Target, ribosomal-protein-S5-alanine N-acetyltransferase from Arcobacteraceae: MQIKTERLKIRTLQDSDLNDFFDIYKDEETCKYLLHNSWNEKNKNEEFKEKLSKQSLEKDFAINLACILDDVVIGEINIWNTQMKDCVEIGYCFNPKYGNKAYATEALKAVVEYLFINKNIHRIQANMDARNLVSAKLYEKIGMRREAYFIKDFYSKGEWTDSFIYGMLISDLKYKNKG

Starting design, a 69-residue minibinder: MELTVEYVKDALAQVKAVGKQSRLFRGAIRNLKRMIEFLEDGSEENIAKAKEIYDAFFKENLKEMIAQR

Structure prediction before any mutation:
């Protein structure tokens, strides 16, 4: 799987991505709303090996994508199969050093379009911590709808958390074309 | 039943074997890993943290999650 955007190259992970991934995930604030804690020297190899193992939606039921700017991995996009045919869940995480340049928006738009057009996906969804307002706004910006708000439905990192569910169909992709 | 490292490691392996990638299952894997870390440390405080995770996330649900293989 390989996608090019105006500024980015997007591909599956390879062994050489470890150091750039560690630069993203060592940051505690970056991992605040993720299911895992920040990485450290002790666990980075095992954490990265797990991400690297997800190369095929058909074989691994998930795929992780490196988002590359000028030979540097600046972000990751996750795609997970759901229990429903042709329905996937997405997530993303970008290095804050490259923030406020719309790299995450550019990458997610391209991946979402690829999933609908090239992979014939029926529905894309995101399930996230409702406190992550930056991600909520980004999902809305790319055309996803907030379809659910669950109060204290998920236990993570020692607390009960609220959740948003976002959903998107191919018809929502055209929402942005009249821009 | 007593929460032991061996019990939780076995549960982790079984949940992974289900192969589901939903946020529920990804969260379950992360919580089981956290429990293992706390139980391996073995302090009274960390054992209590492992029990808190078990009661909050797994309680009656772990058997049902594994049965979805």
């Amino acid at each position: 799987m390989q996608i090019k955007t105006e500024r980015l190259k997007i591909r599956t992970l390879q062994d050489s991505d470890l150091n750039d991934f560690f630069d993203i995930y060592k940051d505690e604030e970056t991992c605040k709303y993720l299911l895992h804690n920040s990485w450290n020297e002790k666990n980075k190899n095992e954490e990265f090996k797990e991400k690297l193992s997800k190369q095929s939606l058909e074989k691994d039921f998930a795929i992780n994508l490196a988002c590359i700017l000028d030979d540097v991995v600046i972000g990751e996009i996750n795609i997970w199969n759901t229990q429903m045919k042709d329905c996937v869940e997405i997530g993303y995480c970008f290095n804050p050093k490259y923030g406020n340049k719309a790299y995450a928006t550019e990458a997610l738009k391209a991946v979402v379009e690829y999933l609908f057009i090239n992979k014939n996906i029926h529905r894309i969804q995101a399930n996230m911590d409702a406190r992550n307002l930056v991600s909520a706004k980004l999902y809305e910006k790319i055309g996803m709808r907030r379809e659910a708000y669950f109060i204290k439905d998920f236990y993570s990192k020692g607390e009960w958390t609220d959740s948003f569910i976002y959903g998107m169909l191919i018809s929502d992709l055209k929402y942005k074309n009249k821009g | 039943m007593e929460l032991t490292v061996e019990y939780v490691k076995d549960a982790l392996a079984q949940v992974k074997a289900v192969g589901k990638q939903s946020r529920l299952f990804r969260g379950a894997i992360r919580n089981l890993k956290r429990m293992i870390e706390f139980l391996e440390d073995g302090s009274e405080e960390n054992i209590a943290k492992a029990k808190e995770i078990y009661d909050a996330f797994f309680k009656e649900n772990l058997k049902e999650m594994i049965a979805q293989r």

The site on the target spans strand residues, including Phe61, Trp80, Glu89, Asn127, Phe154, Tyr155 and Ser163, loop residues such as Leu35, His36 and Gln83, and helix residues such as Glu47. The binder meets it with its second and third helices and the loop leading into the second. All structures and outcomes here come from computation, and none has been measured in an experiment.

Against the starting design, p.Arg34Asp is predicted to enhance affinity. In the binder's second helix, Arg34 hydrogen-bonds to the backbone of target Leu35 and lies against target Lys157. Aspartate holds no lasting contact, while binder Ile53 comes to rest on target Tyr155. Removing a positive charge beside a lysine may be worth more than the lost hydrogen bond. This variant becomes the incumbent, the design that the next mutation is made on and compared with.

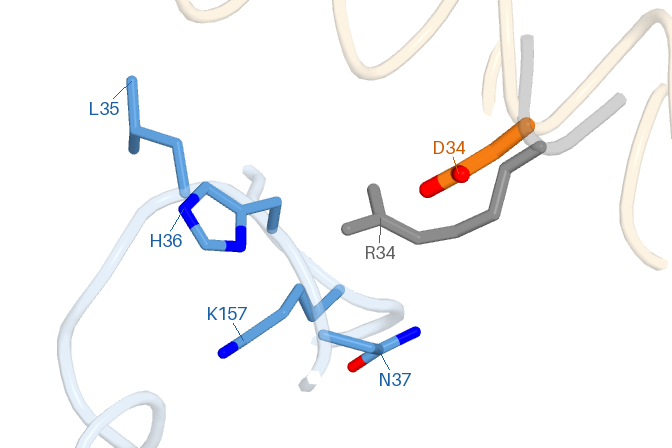
Binder p.Arg34Asp, with the old side chain in gray, the new one in orange, and target Leu35, His36, Asn37 and Lys157 in blue. The close-ups each come from a single predicted structure, whose polar contacts are dashed; some don't hold up in repeat predictions, and the text doesn't count them.

The p.Arg30Val variant underperforms the incumbent in modelled binding and is set aside. Binder Arg30, also in the second helix, lies along target Leu35 and His36 and forms a salt bridge with target Glu47. Valine keeps the packing but offers the carboxylate nothing, which probably explains the loss. New salt bridges from binder Lys16 and Lys33 to target Glu50 and Glu47, respectively, do not compensate.

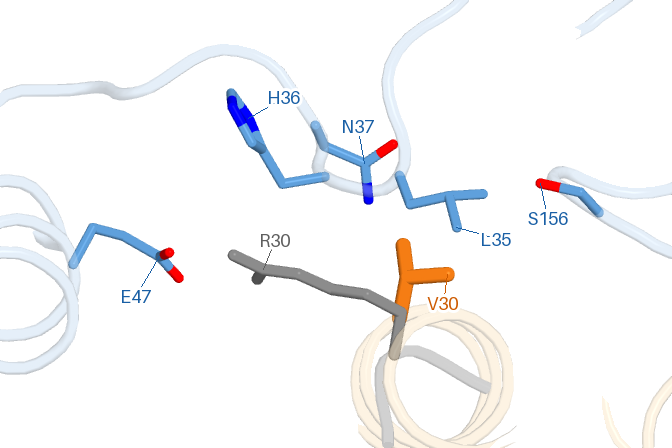
Binder p.Arg30Val with target Leu35, His36 and Glu47.

With p.Gly19Phe, predicted engagement with the target fades sharply. Gly19, in the binder's loop, only grazes target Phe61, whereas phenylalanine settles against it. The added contact does not explain the drop, though the loop may accommodate a rigid, bulky ring poorly. Glycine stays.

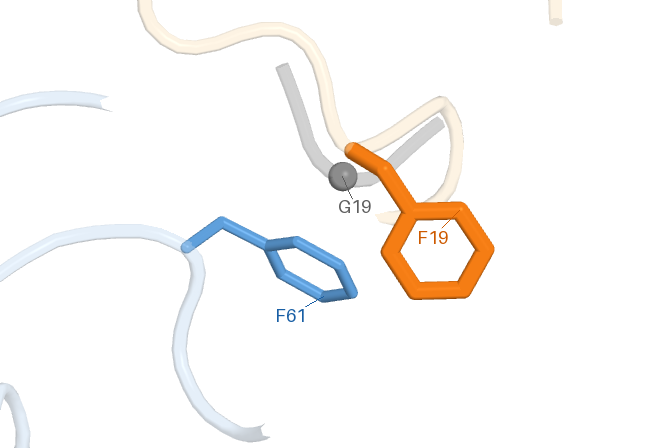
Binder p.Gly19Phe beside target Phe61.

When p.Arg26Tyr is introduced into the incumbent, computed binding is greatly weakened. From the binder's second helix, Arg26 rests against target Trp80 and pairs its charge with target Glu89. Tyrosine gives up both and touches target Leu35 instead, apparently a poor exchange for a side chain that suits an aromatic and an acidic neighbour at once.

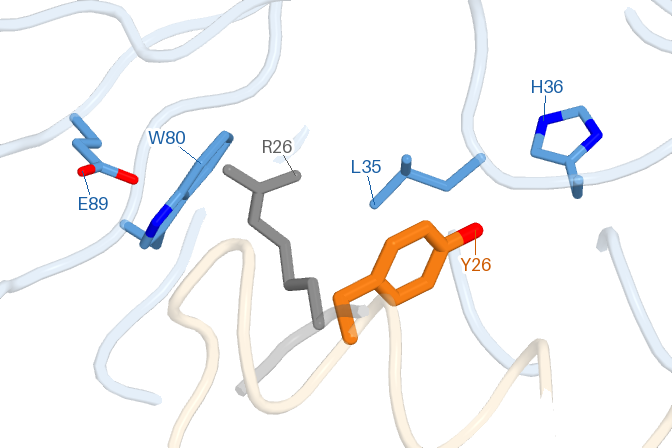
Binder p.Arg26Tyr with target Leu35, His36, Trp80 and Glu89.

The p.Arg23Asn mutation is predicted to reduce affinity severely. Binder Arg23, in the second helix, hydrogen-bonds to target Asn127 and Ser163 while lying among target Leu35, Met128 and Phe154. The variant cannot be placed reliably on the target, so its contacts are unknown. Asparagine is plausibly too short to reach the same partners.

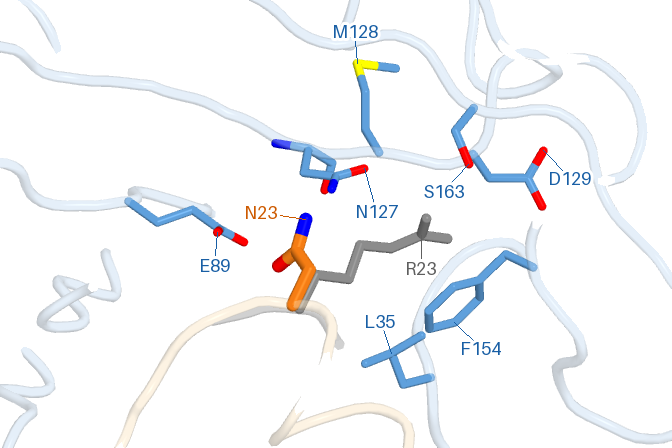
Binder p.Arg23Asn, laid onto the earlier design's pose, with target Asn127, Met128, Phe154 and Ser163.

In modelled binding, p.Phe57Val outperforms the incumbent. Phe57, in the binder's third helix, contacts target Phe154 and Tyr155. Valine keeps only Tyr155, and binder Ile53 eases away from that ring. The thinner contacts do not account for the gain, although a compact hydrophobic side chain may let the helix seat more comfortably. The incumbent now carries p.Arg34Asp and p.Phe57Val.

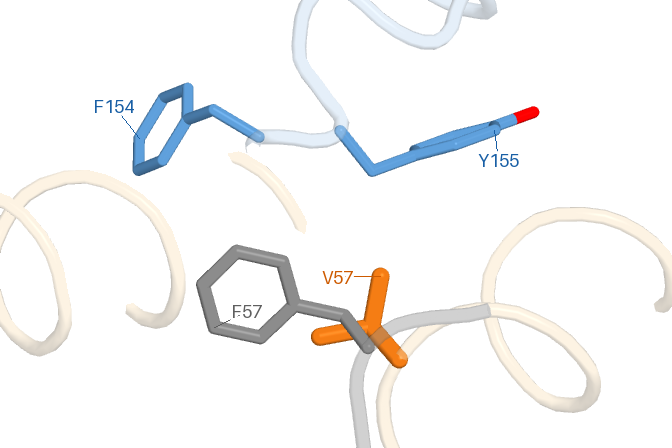
Binder p.Phe57Val with target Phe154 and Tyr155.

On this updated incumbent, p.Arg26Tyr again makes predicted engagement fall steeply. This time tyrosine reaches target Trp80 as well as Leu35, and binder Gln21 adds a backbone hydrogen bond with Trp80. The salt bridge to target Glu89 is still missing. Since the penalty persists with the tryptophan contact intact, the lost charge pair is the likelier cause.

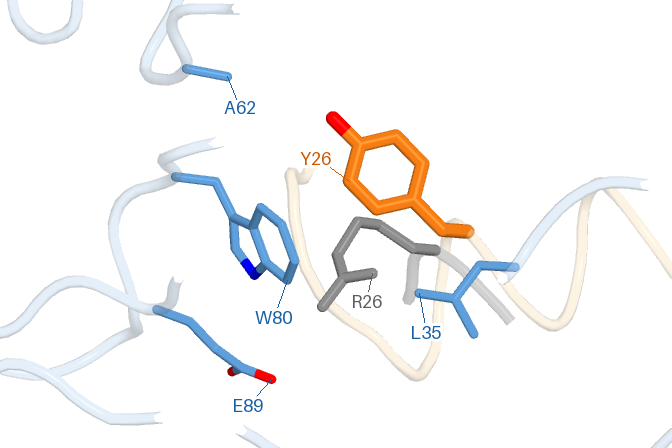
Binder p.Arg26Tyr with target Leu35, Ala62, Trp80 and Glu89.

Introducing p.Asn31Met leaves computed binding essentially unchanged. Asn31, in the binder's second helix, hydrogen-bonds to the backbone of target Tyr155, and methionine replaces that bond with packing against the same residue. Target Leu35 meanwhile trades contact with binder Arg30 for binder Arg23. The exchanges seem to balance, and the incumbent keeps asparagine.

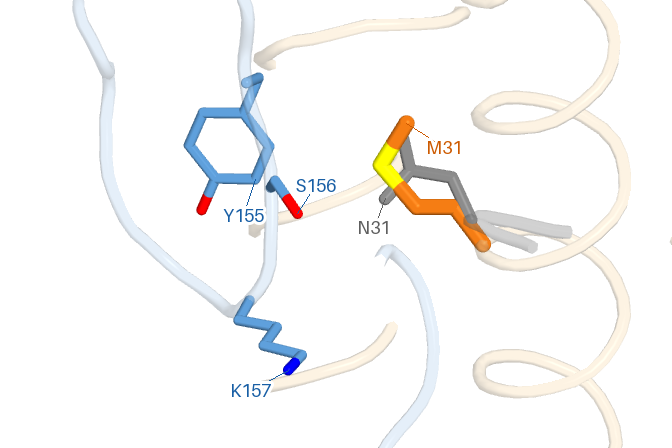
Binder p.Asn31Met with target Tyr155, Ser156 and Lys157.

For the modelled complex, p.Glu52Trp is a strongly affinity-reducing change. Glu52, in the binder's third helix, hydrogen-bonds to target Tyr155 in the starting design but only brushes it in the incumbent. Tryptophan presses against that ring, as does binder Ile53, while binder Ala56 loses it and binder Arg30 leaves target Leu35. The large indole may win its contact by unsettling the surrounding fit.

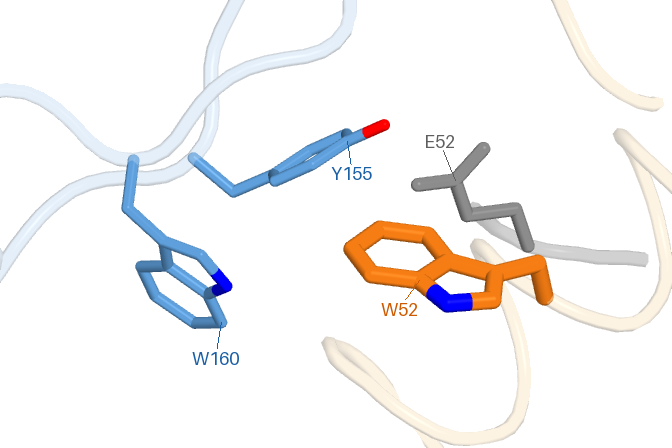
Binder p.Glu52Trp with target Tyr155 and Trp160.

Predicted binding of p.Arg26Trp falls far short of the incumbent's. The new ring lies against target Leu35 and Trp80 but cannot form a salt bridge with target Glu89. Nearby contacts shift too, with binder Lys20, Gln21 and Arg23 losing their packing against target Gln83, Trp80 and Met128, respectively. As with tyrosine, aromatic surface appears unable to replace the positive charge.

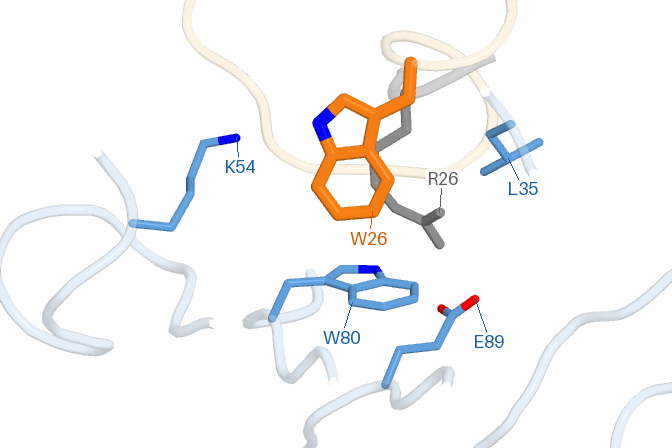
Binder p.Arg26Trp with target Leu35, Lys54, Trp80 and Glu89.

The p.Ile53Leu variant's engagement with the target is expected to fade. Ile53, in the binder's third helix, makes only glancing contact with target Tyr155 in the incumbent, and leucine sits more firmly against it. However, binder Asn31 loses its hydrogen bond to the Tyr155 backbone, and binder Gln21 leaves target Ala62. The different branching may nudge the binder out of position, and isoleucine is retained.

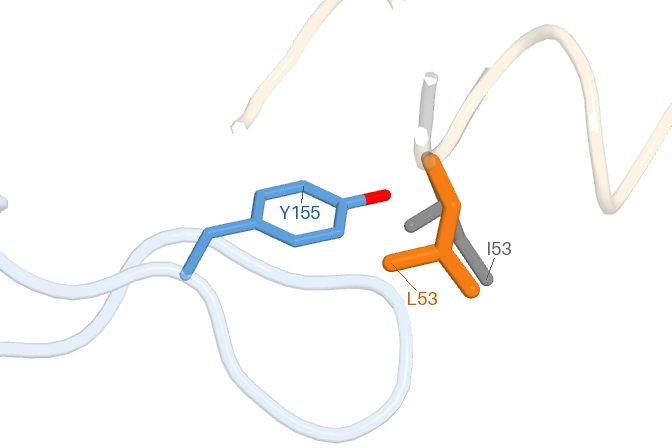
Binder p.Ile53Leu beside target Tyr155.

When p.Arg23Met enters the incumbent, computed binding weakens. Methionine is long and flexible enough to lie against target Leu35, Asn127 and Phe154, but the hydrogen bonds to target Asn127 and Ser163 disappear, along with the contact to target Met128. It seems to mimic arginine's hydrocarbon stem while lacking the polar tip this pocket favors.

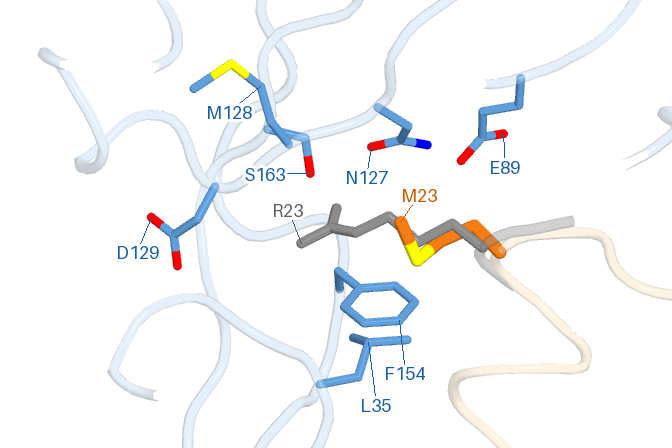
Binder p.Arg23Met with target Leu35, Asn127, Met128, Phe154 and Ser163.

The p.Glu52His mutation is predicted to lower affinity. Histidine, like the binder's glutamate, merely skims target Tyr155, so the contacts leave this result unexplained. Both histidine and tryptophan remove a negative charge and add a ring at this position, and either feature could matter. Glutamate stays.

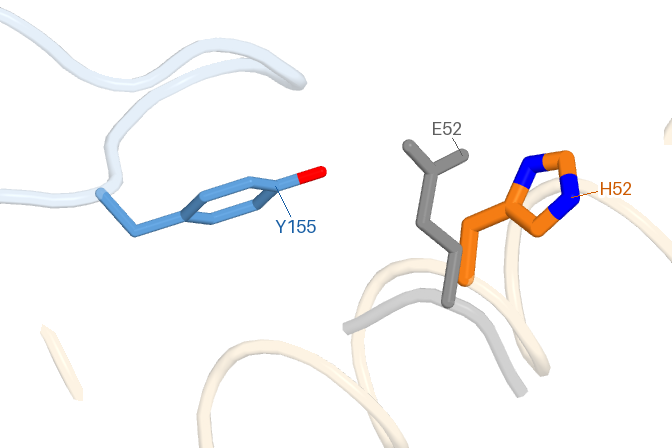
Binder p.Glu52His beside target Tyr155.

Modelled binding of p.Gly19Lys parallels the incumbent's. Lysine leans on target Phe61, and backbone hydrogen bonds appear between binder Gln21 and target Asn81 and between binder Arg23 and target Glu89, while Gln21 loses target Ala62. This loop position apparently tolerates a flexible side chain far better than phenylalanine, but there is no net gain and the mutation is not kept.

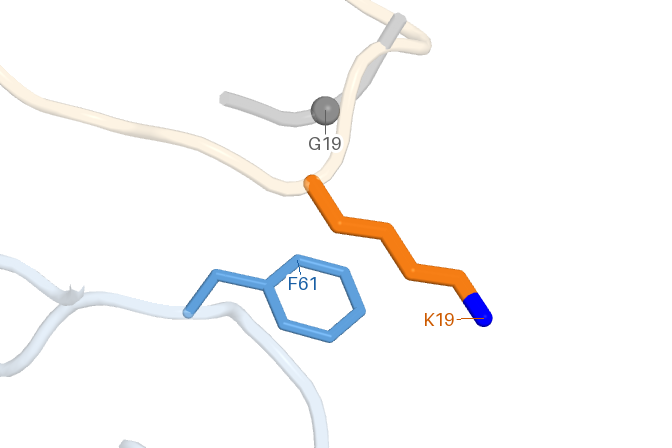
Binder p.Gly19Lys beside target Phe61.

With p.Arg30Tyr, predicted engagement intensifies. Tyrosine preserves the packing against target Leu35 and His36 and replaces the salt bridge to target Glu47 with a hydrogen bond. Binder Lys33 takes up a salt bridge with Glu47, binder Asp34 hydrogen-bonds to target Asn37, and binder Arg23 touches target Leu35. The valine variant also recruits Lys33, so tyrosine's advantage probably lies in its broad ring and its own polar link to Glu47. The mutation joins p.Arg34Asp and p.Phe57Val in the incumbent.

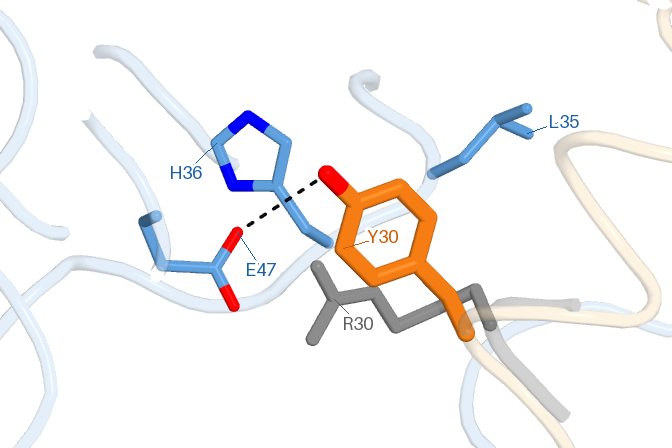
Binder p.Arg30Tyr with target Leu35, His36 and Glu47.

Adding p.Tyr54Phe leaves computed binding about where it is. Neither ring makes a persistent contact with the target from this position in the binder's third helix, so the hydroxyl presumably contributes little to the interface. The incumbent keeps tyrosine.

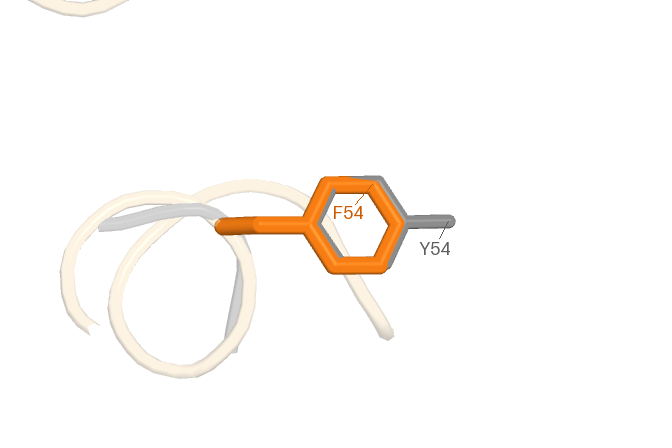
Binder p.Tyr54Phe, with no target residue near enough to be drawn.

In the modelled complex, p.Arg23Gln is an affinity-reducing change. Glutamine still lies against target Leu35, Asn127 and Phe154, but loses target Met128 and the hydrogen bonds to target Asn127 and Ser163. Binder Ala56 also parts from target Trp160. Polarity alone appears insufficient without the reach and hydrogen-bonding geometry of arginine's guanidinium group.

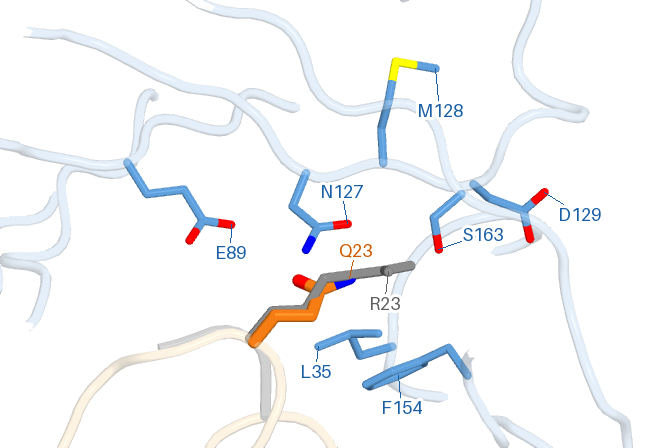
Binder p.Arg23Gln with target Leu35, Asn127, Met128, Phe154 and Ser163.

The p.Lys20Tyr variant trails the incumbent in predicted binding. Lys20, in the binder's loop, both touches and hydrogen-bonds to target Gln83, whereas tyrosine lies against target Thr82 and Gln83 without that bond. Among other shifts, binder Tyr30 and Lys33 lose their polar links to target Glu47. These losses seem to outweigh the added packing and a new backbone hydrogen bond between binder Arg23 and target Glu89, and lysine stays.

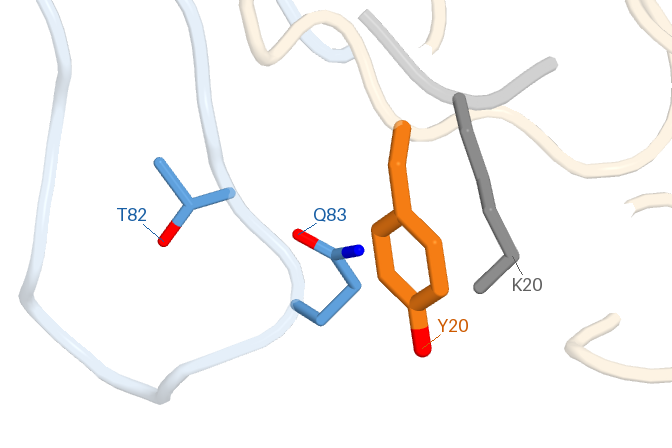
Binder p.Lys20Tyr with target Thr82 and Gln83.

The best design of the series carries p.Arg30Tyr, p.Arg34Asp and p.Phe57Val. It ranks far above the starting design in predicted binding, and its interface is modelled with confidence.

Final design: MELTVEYVKDALAQVKAVGKQSRLFRGAIYNLKDMIEFLEDGSEENIAKAKEIYDAVFKENLKEMIAQR

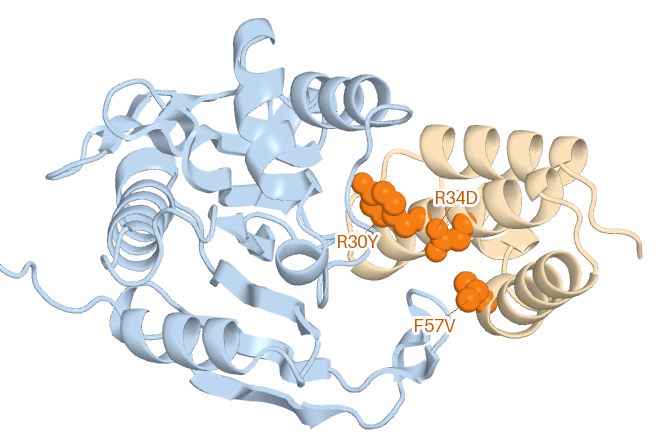
The whole final complex, with the target in pale blue, the binder in pale orange, and side chains that differ from the start as orange spheres.

For this target, the predictions favor an interface anchored by Arg23 and Arg26 in the binder's second helix. Position 23 calls for a long side chain that donates hydrogen bonds to target Asn127 and Ser163, and asparagine, glutamine and methionine all fall short. Position 26 calls for a positive charge that reaches target Glu89 alongside Trp80, and aromatic replacements cost heavily. At binder position 30, tyrosine does best, covering target Leu35 and His36 while sharing target Glu47 with binder Lys33. At binder position 34, near target Lys157, aspartate is preferred to arginine.

Around target Tyr155, the predictions favor modest hydrophobic side chains on the binder, namely Ile53, Ala56 and Val57, with Glu52 left in place and either asparagine or methionine at position 31. In the binder's loop, they favor Lys20 bonded to target Gln83, with Gln21 lying against target Phe61, Ala62 and Trp80, and glycine or lysine at position 19. They argue against rings at binder positions 19, 20, 26, 52 and 57, and against extra packing that comes at the price of the polar links to target Glu47, Gln83, Glu89, Asn127 and Ser163.